# Side-chain variants of a minibinder against a Cupriavidus DUF3307 protein

The target was a DUF3307 domain-containing protein from Cupriavidus.

Target sequence: MALQLLFALFTKHLVCDFLWQPRWMLAGKGDFRSPGGYAHAGLHGLCTATLLGGFGVAHWLWLGIFDAVVHYMVDRWKVRLGRSANLTPDRPQFWWAFGVDQYAHVLTYLAVVWLVGRLN

Starting minibinder sequence: VQYSPLRNFLKQHATLVQELAPLSPKISALAGKLMAKFREIMGVIAKLEAIEAAGDGEEEAKEEAKEQKELMRLMIQYAKLMFEMIAVLIAEI

Predicted structure:
């Protein structure tokens, strides 16, 4: 079950972060008052809840909310760091921040799978 | 450099595809299709990385736009196969 759930979570991450991120969502990631960052994090949480519910996982709603909260916080951190340090793709610090962001999302999905094992 | 995050994430995802392949004949068939599409996508990413290294001329920008369209087409096909695999994984529980 753990590997199947991880595959599903990685699939939704690829789709939500690399394929389906409209410009208004990107504009809001760094500002907690803007709806774009909340909408993007909400999309992640909704997708996670739907996938876990499809696998018959108990507490799928709370795990989806957990993913949404963590995703918003990590994305907000990365965007604000990029703005404050004026990070651009030609600088190695940009790629270090990107690596930390991706690592944080992977850890989030591992935590979700671990919590599934504890709560089911 | 700008394609490195996608390339690295897809490699991680492809590893999961390979680990799931032995679960059933239907999953194994889908894994084969996913791995074939993954290789096509890696090829296009390699072309885009080569264009990025060649500079920012008008011809490079035109070629980049062409390869970016192909990348998106392949990524959509990959996504369809990924959701087919999820549906089969759910059904086989």
């Amino acid at each position: 079950m753990a590997l199947q759930l991880l595959f599903a979570l990685f699939t939704k991450h690829l789709v939500c972060d690399f394929l389906w991120q409209p410009r208004w969502m990107l504009a809001g990631k760094g500002d907690f008052r803007s709806p774009g960052g909340y909408a993007h994090a909400g999309l992640h949480g909704l997708c996670t809840a739907t996938l876990l519910g499809g696998f018959g996982v108990a507490h799928w709603l709370w795990l989806g909310i957990f993913d949404a909260v963590v995703h918003y916080m990590v994305d907000r951190w990365k965007v604000r760091l990029g703005r404050s340090a004026n990070l651009t793709p030609d600088r190695p610090q940009f790629w270090w921040a990107f690596g930390v962001d991706q690592y944080a999302h992977v850890l989030t999905y591992l935590a979700v799978v671990w919590l599934v094992g504890r709560l089911n | 450099v700008q394609y490195s995050p996608l390339r690295n994430f897809l490699k991680q995802h492809a590893t999961l595809v390979q680990e799931l392949a032995p679960l059933s004949p239907k999953i194994s068939a889908l894994a084969g299709k996913l791995m074939a599409k993954f290789r096509e996508i890696m090829g296009v990413i390699a072309k885009l990385e080569a264009i990025e290294a060649a500079g920012d001329g008008e011809e490079e920008a035109k070629e980049e736009a062409k390869e970016q369209k192909e990348l998106m087409r392949l990524m959509i096909q990959y996504a369809k196969l990924m959701f087919e695999m999820i549906a089969v994984l759910i059904a086989e529980i």

All structures and binding outcomes described here were computed predictions, and none was measured.

(1) The Q12N swap shortened a glutamine in binder helix 1 that only grazed target F10. Owing to this swap, the complex was predicted to weaken relative to the starting design. The variant could not be placed reliably on the target, and the marginal original contact did not explain the loss.

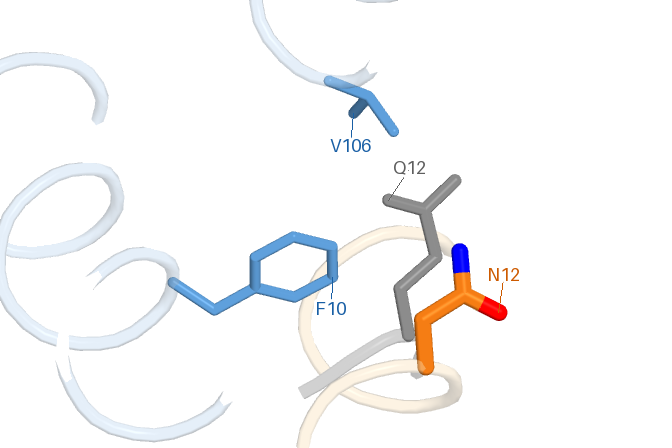
The Q12N swap beside target F10 and V106, with the old side chain in gray, the new one in orange and target residues in blue. In every panel, a dashed line is a polar contact in that particular model; the text goes by what most predictions agree on, which may be fewer bonds.

(2) V1I enlarged the binder's first residue, a loop valine that rested against target W95. The variant showed far poorer predicted binding than the starting design. No dependable bound arrangement emerged. The space beside the tryptophan may have been too tight for isoleucine, although the contacts did not account for so large an effect.

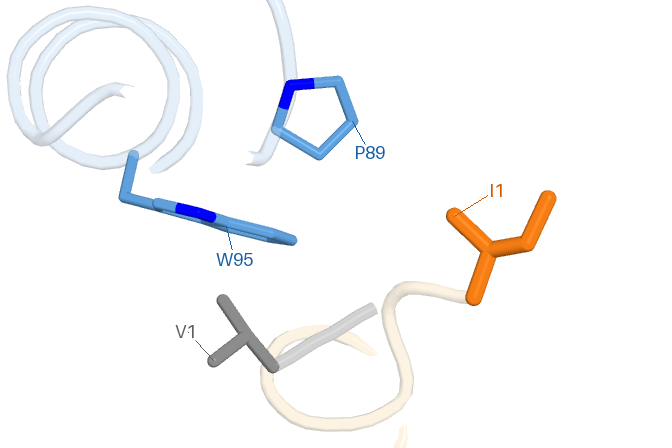
The V1I variant laid onto the earlier design's pose, with target P89 and W95.

(3) F83V replaced an aromatic ring in binder helix 3 that lay against target T11 and V15. The variant was predicted to associate far less readily than the starting design, and its position on the target was uncertain. Valine, although hydrophobic, was probably too short to cover the surface that phenylalanine had reached.

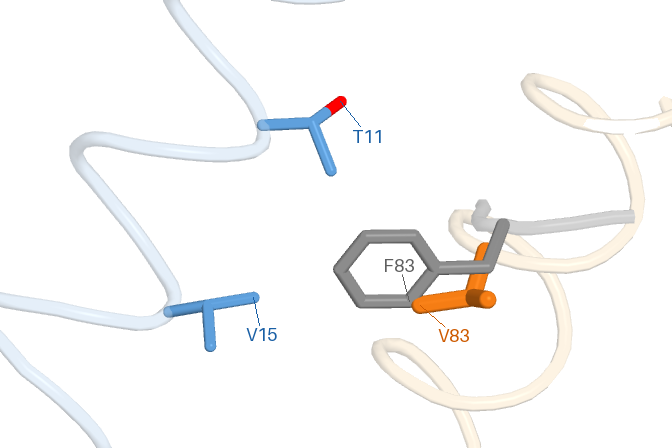
The F83V swap with target T11 and V15.

(4) L16V shortened a leucine in binder helix 1 that nestled among target L6, F7 and F10. With this swap, the modelled complex weakened greatly, and no new contacts could be assigned with confidence. Valine has less reach than leucine and suits a helix less well, and either property could have loosened this hydrophobic cluster.

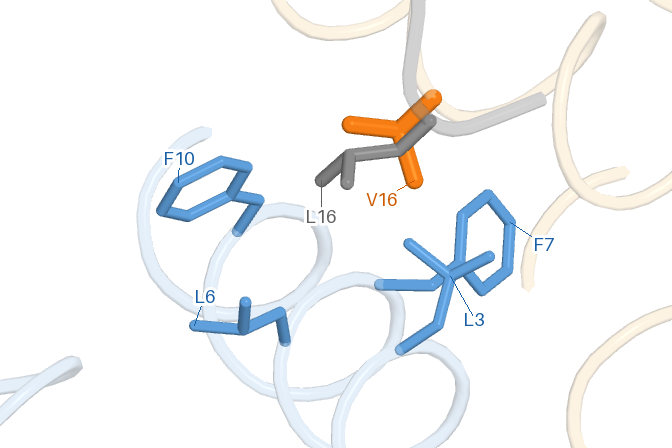
The L16V swap among target L3, L6, F7 and F10.

(5) Q12K put a positively charged lysine in place of the binder glutamine at the edge of target F10. The variant showed poorer computed binding, so the starting design remained the best design so far. Again, the bound arrangement was unresolved. Since both a shorter amide and a longer amine fared worse, glutamine may have contributed something that its contacts did not reveal.

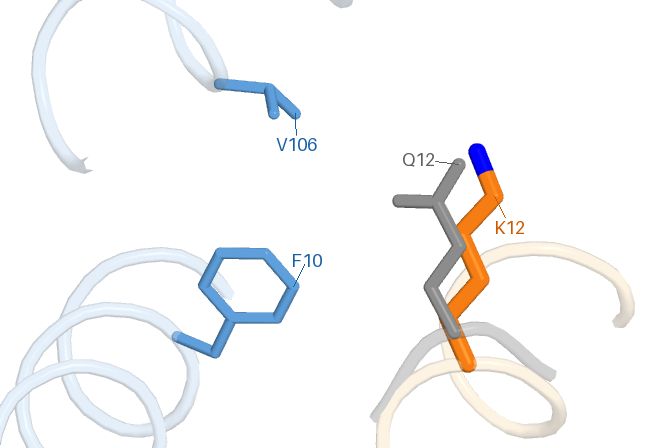
The Q12K swap near target F10 and V106.

(6) I93Q placed a polar amide at the binder's last position, where a loop isoleucine had touched target M1 and F55. The variant was predicted to associate far more readily than the starting design, and the swap was carried forward. Q93 left target M1 but stayed against F55 and formed a hydrogen bond to its backbone, while binder M72 lost contact with target L19. Backbone groups near a helix end often lack partners, so the amide plausibly anchored the binder's tail by supplying one.

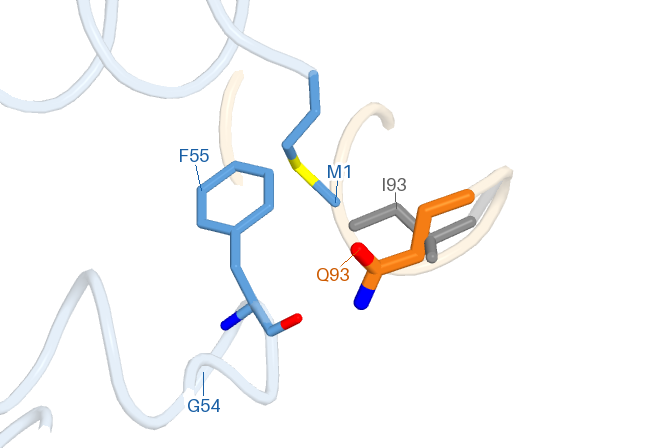
The I93Q swap with target M1, G54 and F55.

(7) L20D introduced a negative charge into binder helix 1, where leucine had packed against target L3, Q4 and F7. Owing to the swap, the predicted complex became much weaker than that of the best design so far. The variant had no trustworthy placement, probably because aspartate both removed hydrophobic surface and would have been costly to bury against a largely nonpolar patch.

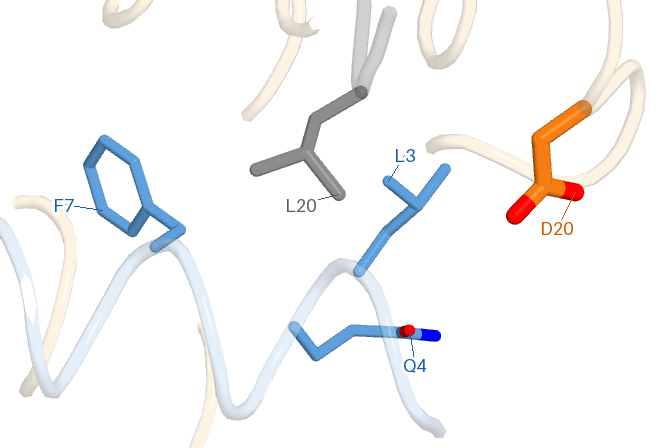
The L20D variant laid onto the earlier design's pose, with target L3, Q4 and F7.

(8) I86V trimmed one carbon from an isoleucine in binder helix 3 that sat among target F7, A8, T11 and L51. The variant showed far poorer predicted binding. V86 kept target F7, A8 and T11 but no longer reached L51. The smaller side chain may have left a snug site underfilled.

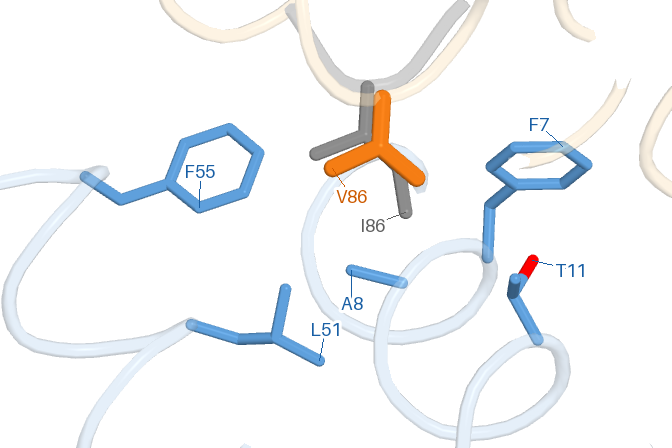
The I86V swap among target F7, A8, T11, L51 and F55.

(9) Y78W enlarged an aromatic residue in binder helix 3 that leaned on target L14. The variant was expected to associate far less readily than the best design so far. W78 still met target L14, but the contacts of binder helix 1 shifted. Binder L10 lost target L14, binder F9 traded target F10 for Q102, and binder H13 left target F7 while gaining hydrogen bonds to the backbone of target F10 and T11. The bulky indole apparently disturbed more packing than those bonds could repay.

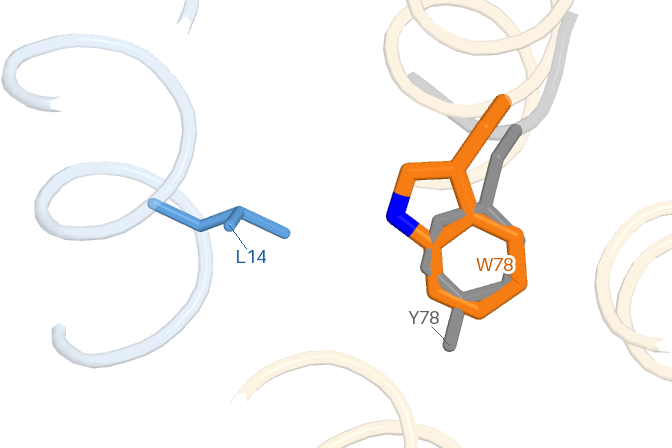
The Y78W swap beside target L14.

(10) L23T put a small polar residue in binder helix 1, where leucine had contacted target Q4. After the swap, the modelled complex stayed about as strong as before, and the change was not kept. T23 made no lasting contact with the target, while binder M72 regained target L19. The leucine's contact therefore seemed to contribute little.

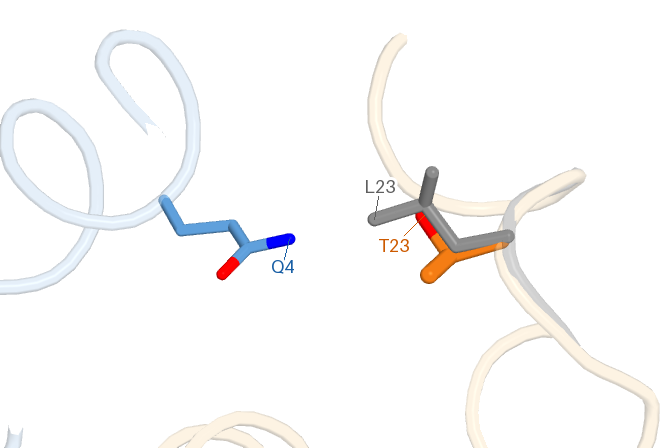
The L23T swap near target Q4.

(11) M82A removed most of a methionine side chain in binder helix 3 that had lain across target T11 and L14. The variant showed better predicted binding and became the best design so far. A82 touched only target T11, but binder V1, P5 and F9 gained contacts with target P92, G99 and V106, respectively. Alanine favors helices, and its small size may have relieved crowding and let the binder settle against the target.

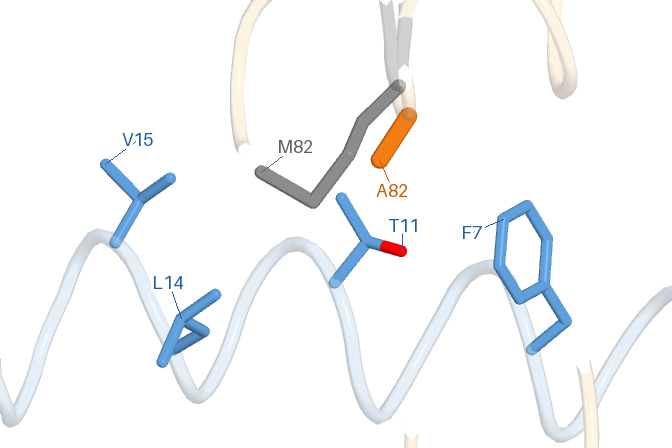
The M82A swap with target F7, T11, L14 and V15.

(12) I76K placed a charge in binder helix 3, where isoleucine had only brushed target L19. The variant was predicted to associate about as readily as the best design so far and was set aside. K76 had no persistent target partner, and binder V1 lost target P92. At this peripheral position, the lysine could probably keep its charge outside the interface.

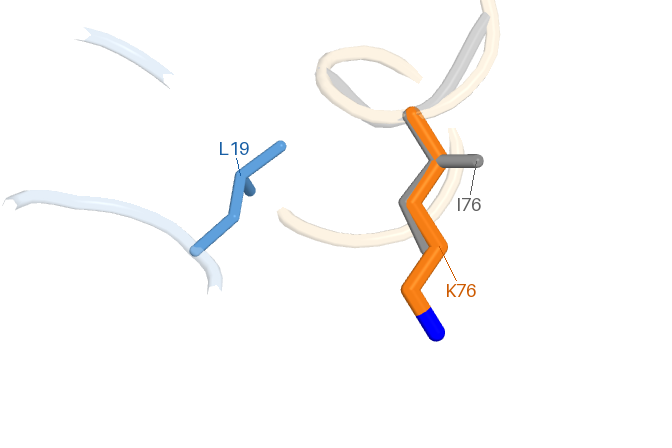
The I76K swap near target L19.

(13) Q2E turned an amide into an acid in the binder's opening loop, where glutamine had rested on target W95. The swap left the computed strength of the complex essentially unchanged and was not retained. E2 still lay against target W95, presumably because its shape resembled that of glutamine. The contacts with target P92, G99 and V106 disappeared, which suggested that they had not been the main benefit of M82A.

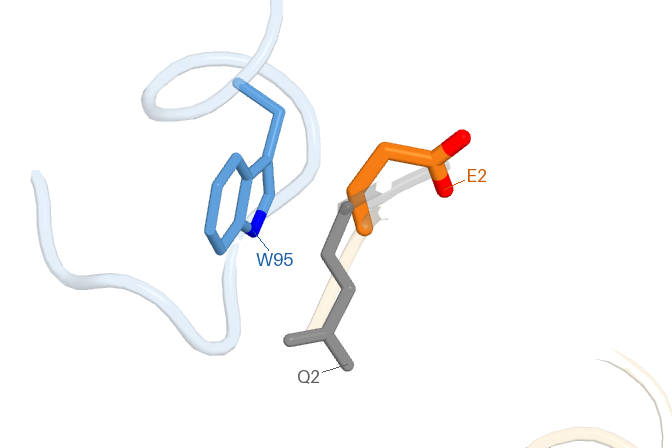
The Q2E swap beside target W95.

(14) V17M lengthened a residue in binder helix 1 that touched target F7. The variant showed roughly unchanged predicted binding and was not carried forward. M17 kept that contact, while binder V1 and P5 lost target P92 and G99, respectively. Either nonpolar side chain seemed able to serve this side of the aromatic ring.

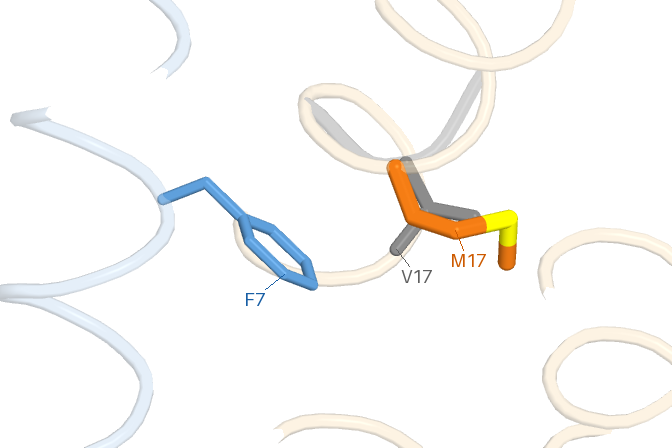
The V17M swap beside target F7.

(15) I90L moved the branch point of a side chain in binder helix 3 that covered target G54 and F55. The variant was expected to associate about as readily as the best design so far, which stayed in place. L90 retained only target F55, binder I86 lost target L51, and binder Q93 lost its hydrogen bond to the target backbone. Tolerance of these losses suggested that the L51 contact alone did not explain the I86V result, nor the hydrogen bond alone the I93Q result.

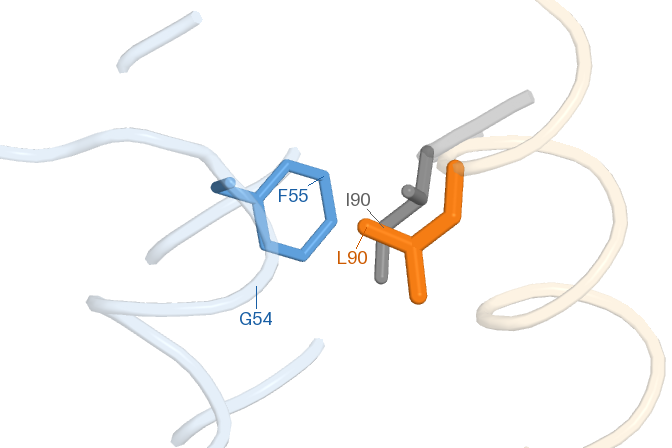
The I90L swap with target G54 and F55.

(16) I90M replaced the same binder isoleucine, over target G54 and F55, with an unbranched side chain. With this swap, the predicted complex held about as well as before, and isoleucine was kept. M90 preserved those contacts and reached target L51, which binder I86 gave up. Together with I90L, this implied that the site accepted nonpolar residues of similar size but different shape.

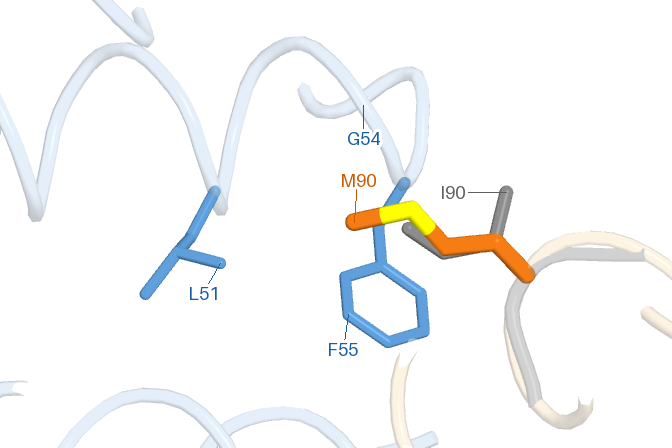
The I90M swap with target L51, G54 and F55.

(17) L23Q substituted an amide for the leucine in binder helix 1 that lay against target Q4. The variant showed much the same computed binding and was not adopted. Q23 formed a hydrogen bond to target Q4, but at the rim of the interface this bond may only have replaced one to water. As with threonine, the position appeared permissive.

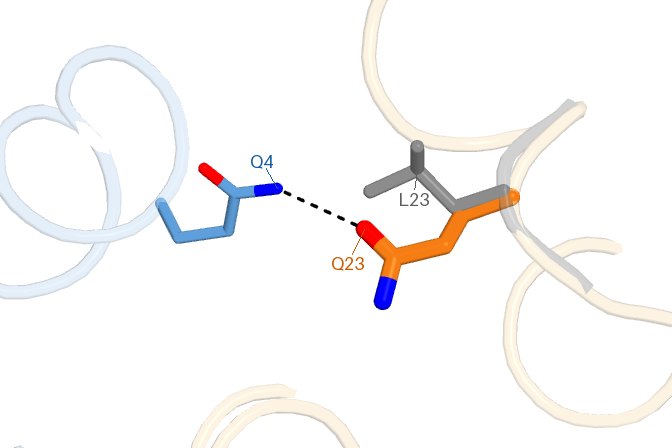
The L23Q swap beside target Q4.

(18) Y78L exchanged the binder tyrosine against target L14 for a smaller, aliphatic residue. The variant was predicted to associate about as readily as the best design so far and did not replace it. L78 kept target L14, and binder Q12, H13 and A82 gained packing against target F10, T11 and F7, respectively. Binder F9, L10 and L89 lost target V106, L14 and F7, in that order. Read alongside Y78W, which was tested before M82A, this suggested that the position needed no aromatic ring but had little room for extra bulk.

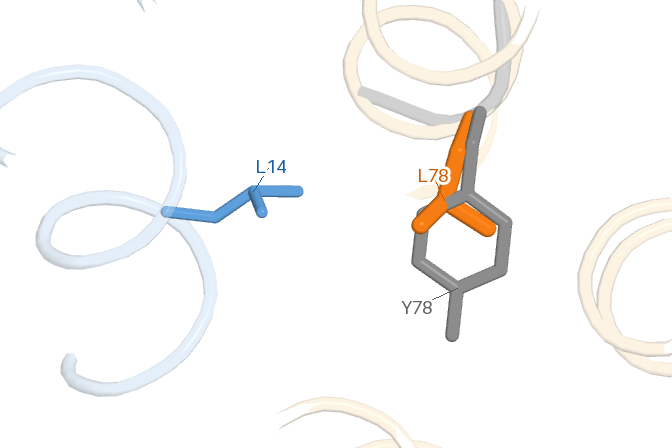
The Y78L swap beside target L14.

The best design overall carried I93Q and M82A. It was predicted to bind far better than the starting design, and its interface was modelled with confidence.

Final minibinder sequence: VQYSPLRNFLKQHATLVQELAPLSPKISALAGKLMAKFREIMGVIAKLEAIEAAGDGEEEAKEEAKEQKELMRLMIQYAKLAFEMIAVLIAEQ

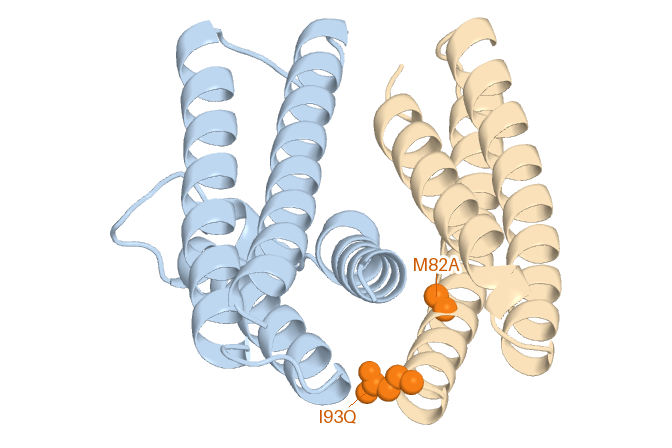
The whole final complex, with the target in pale blue, the binder in pale orange and the changed side chains, A82 and Q93, as orange spheres.

The predictions favored a binder that laid two largely hydrophobic helices along target F7, F10, T11 and L14 and extended to target F55. In binder helix 1, F9, L16 and L20 supplied broad nonpolar packing, and H13 hydrogen-bonded to target T11. In binder helix 3, F83, I86 and L89 supplied similar packing. The roles of binder F9, H13 and L89 were inferred from contacts alone.

Among the binder positions tested, the predictions favored leucine at 16 and 20, phenylalanine at 83 and isoleucine at 86, together with a small residue at 82 and a polar amide at 93. Positions 2, 17, 23, 76 and 90 tolerated the alternatives tried, and 78 accepted leucine. The changes to avoid were shortening 16, 83 or 86 to valine, placing an acid at 20, enlarging 78 to tryptophan or 1 to isoleucine, and replacing Q12 with asparagine or lysine.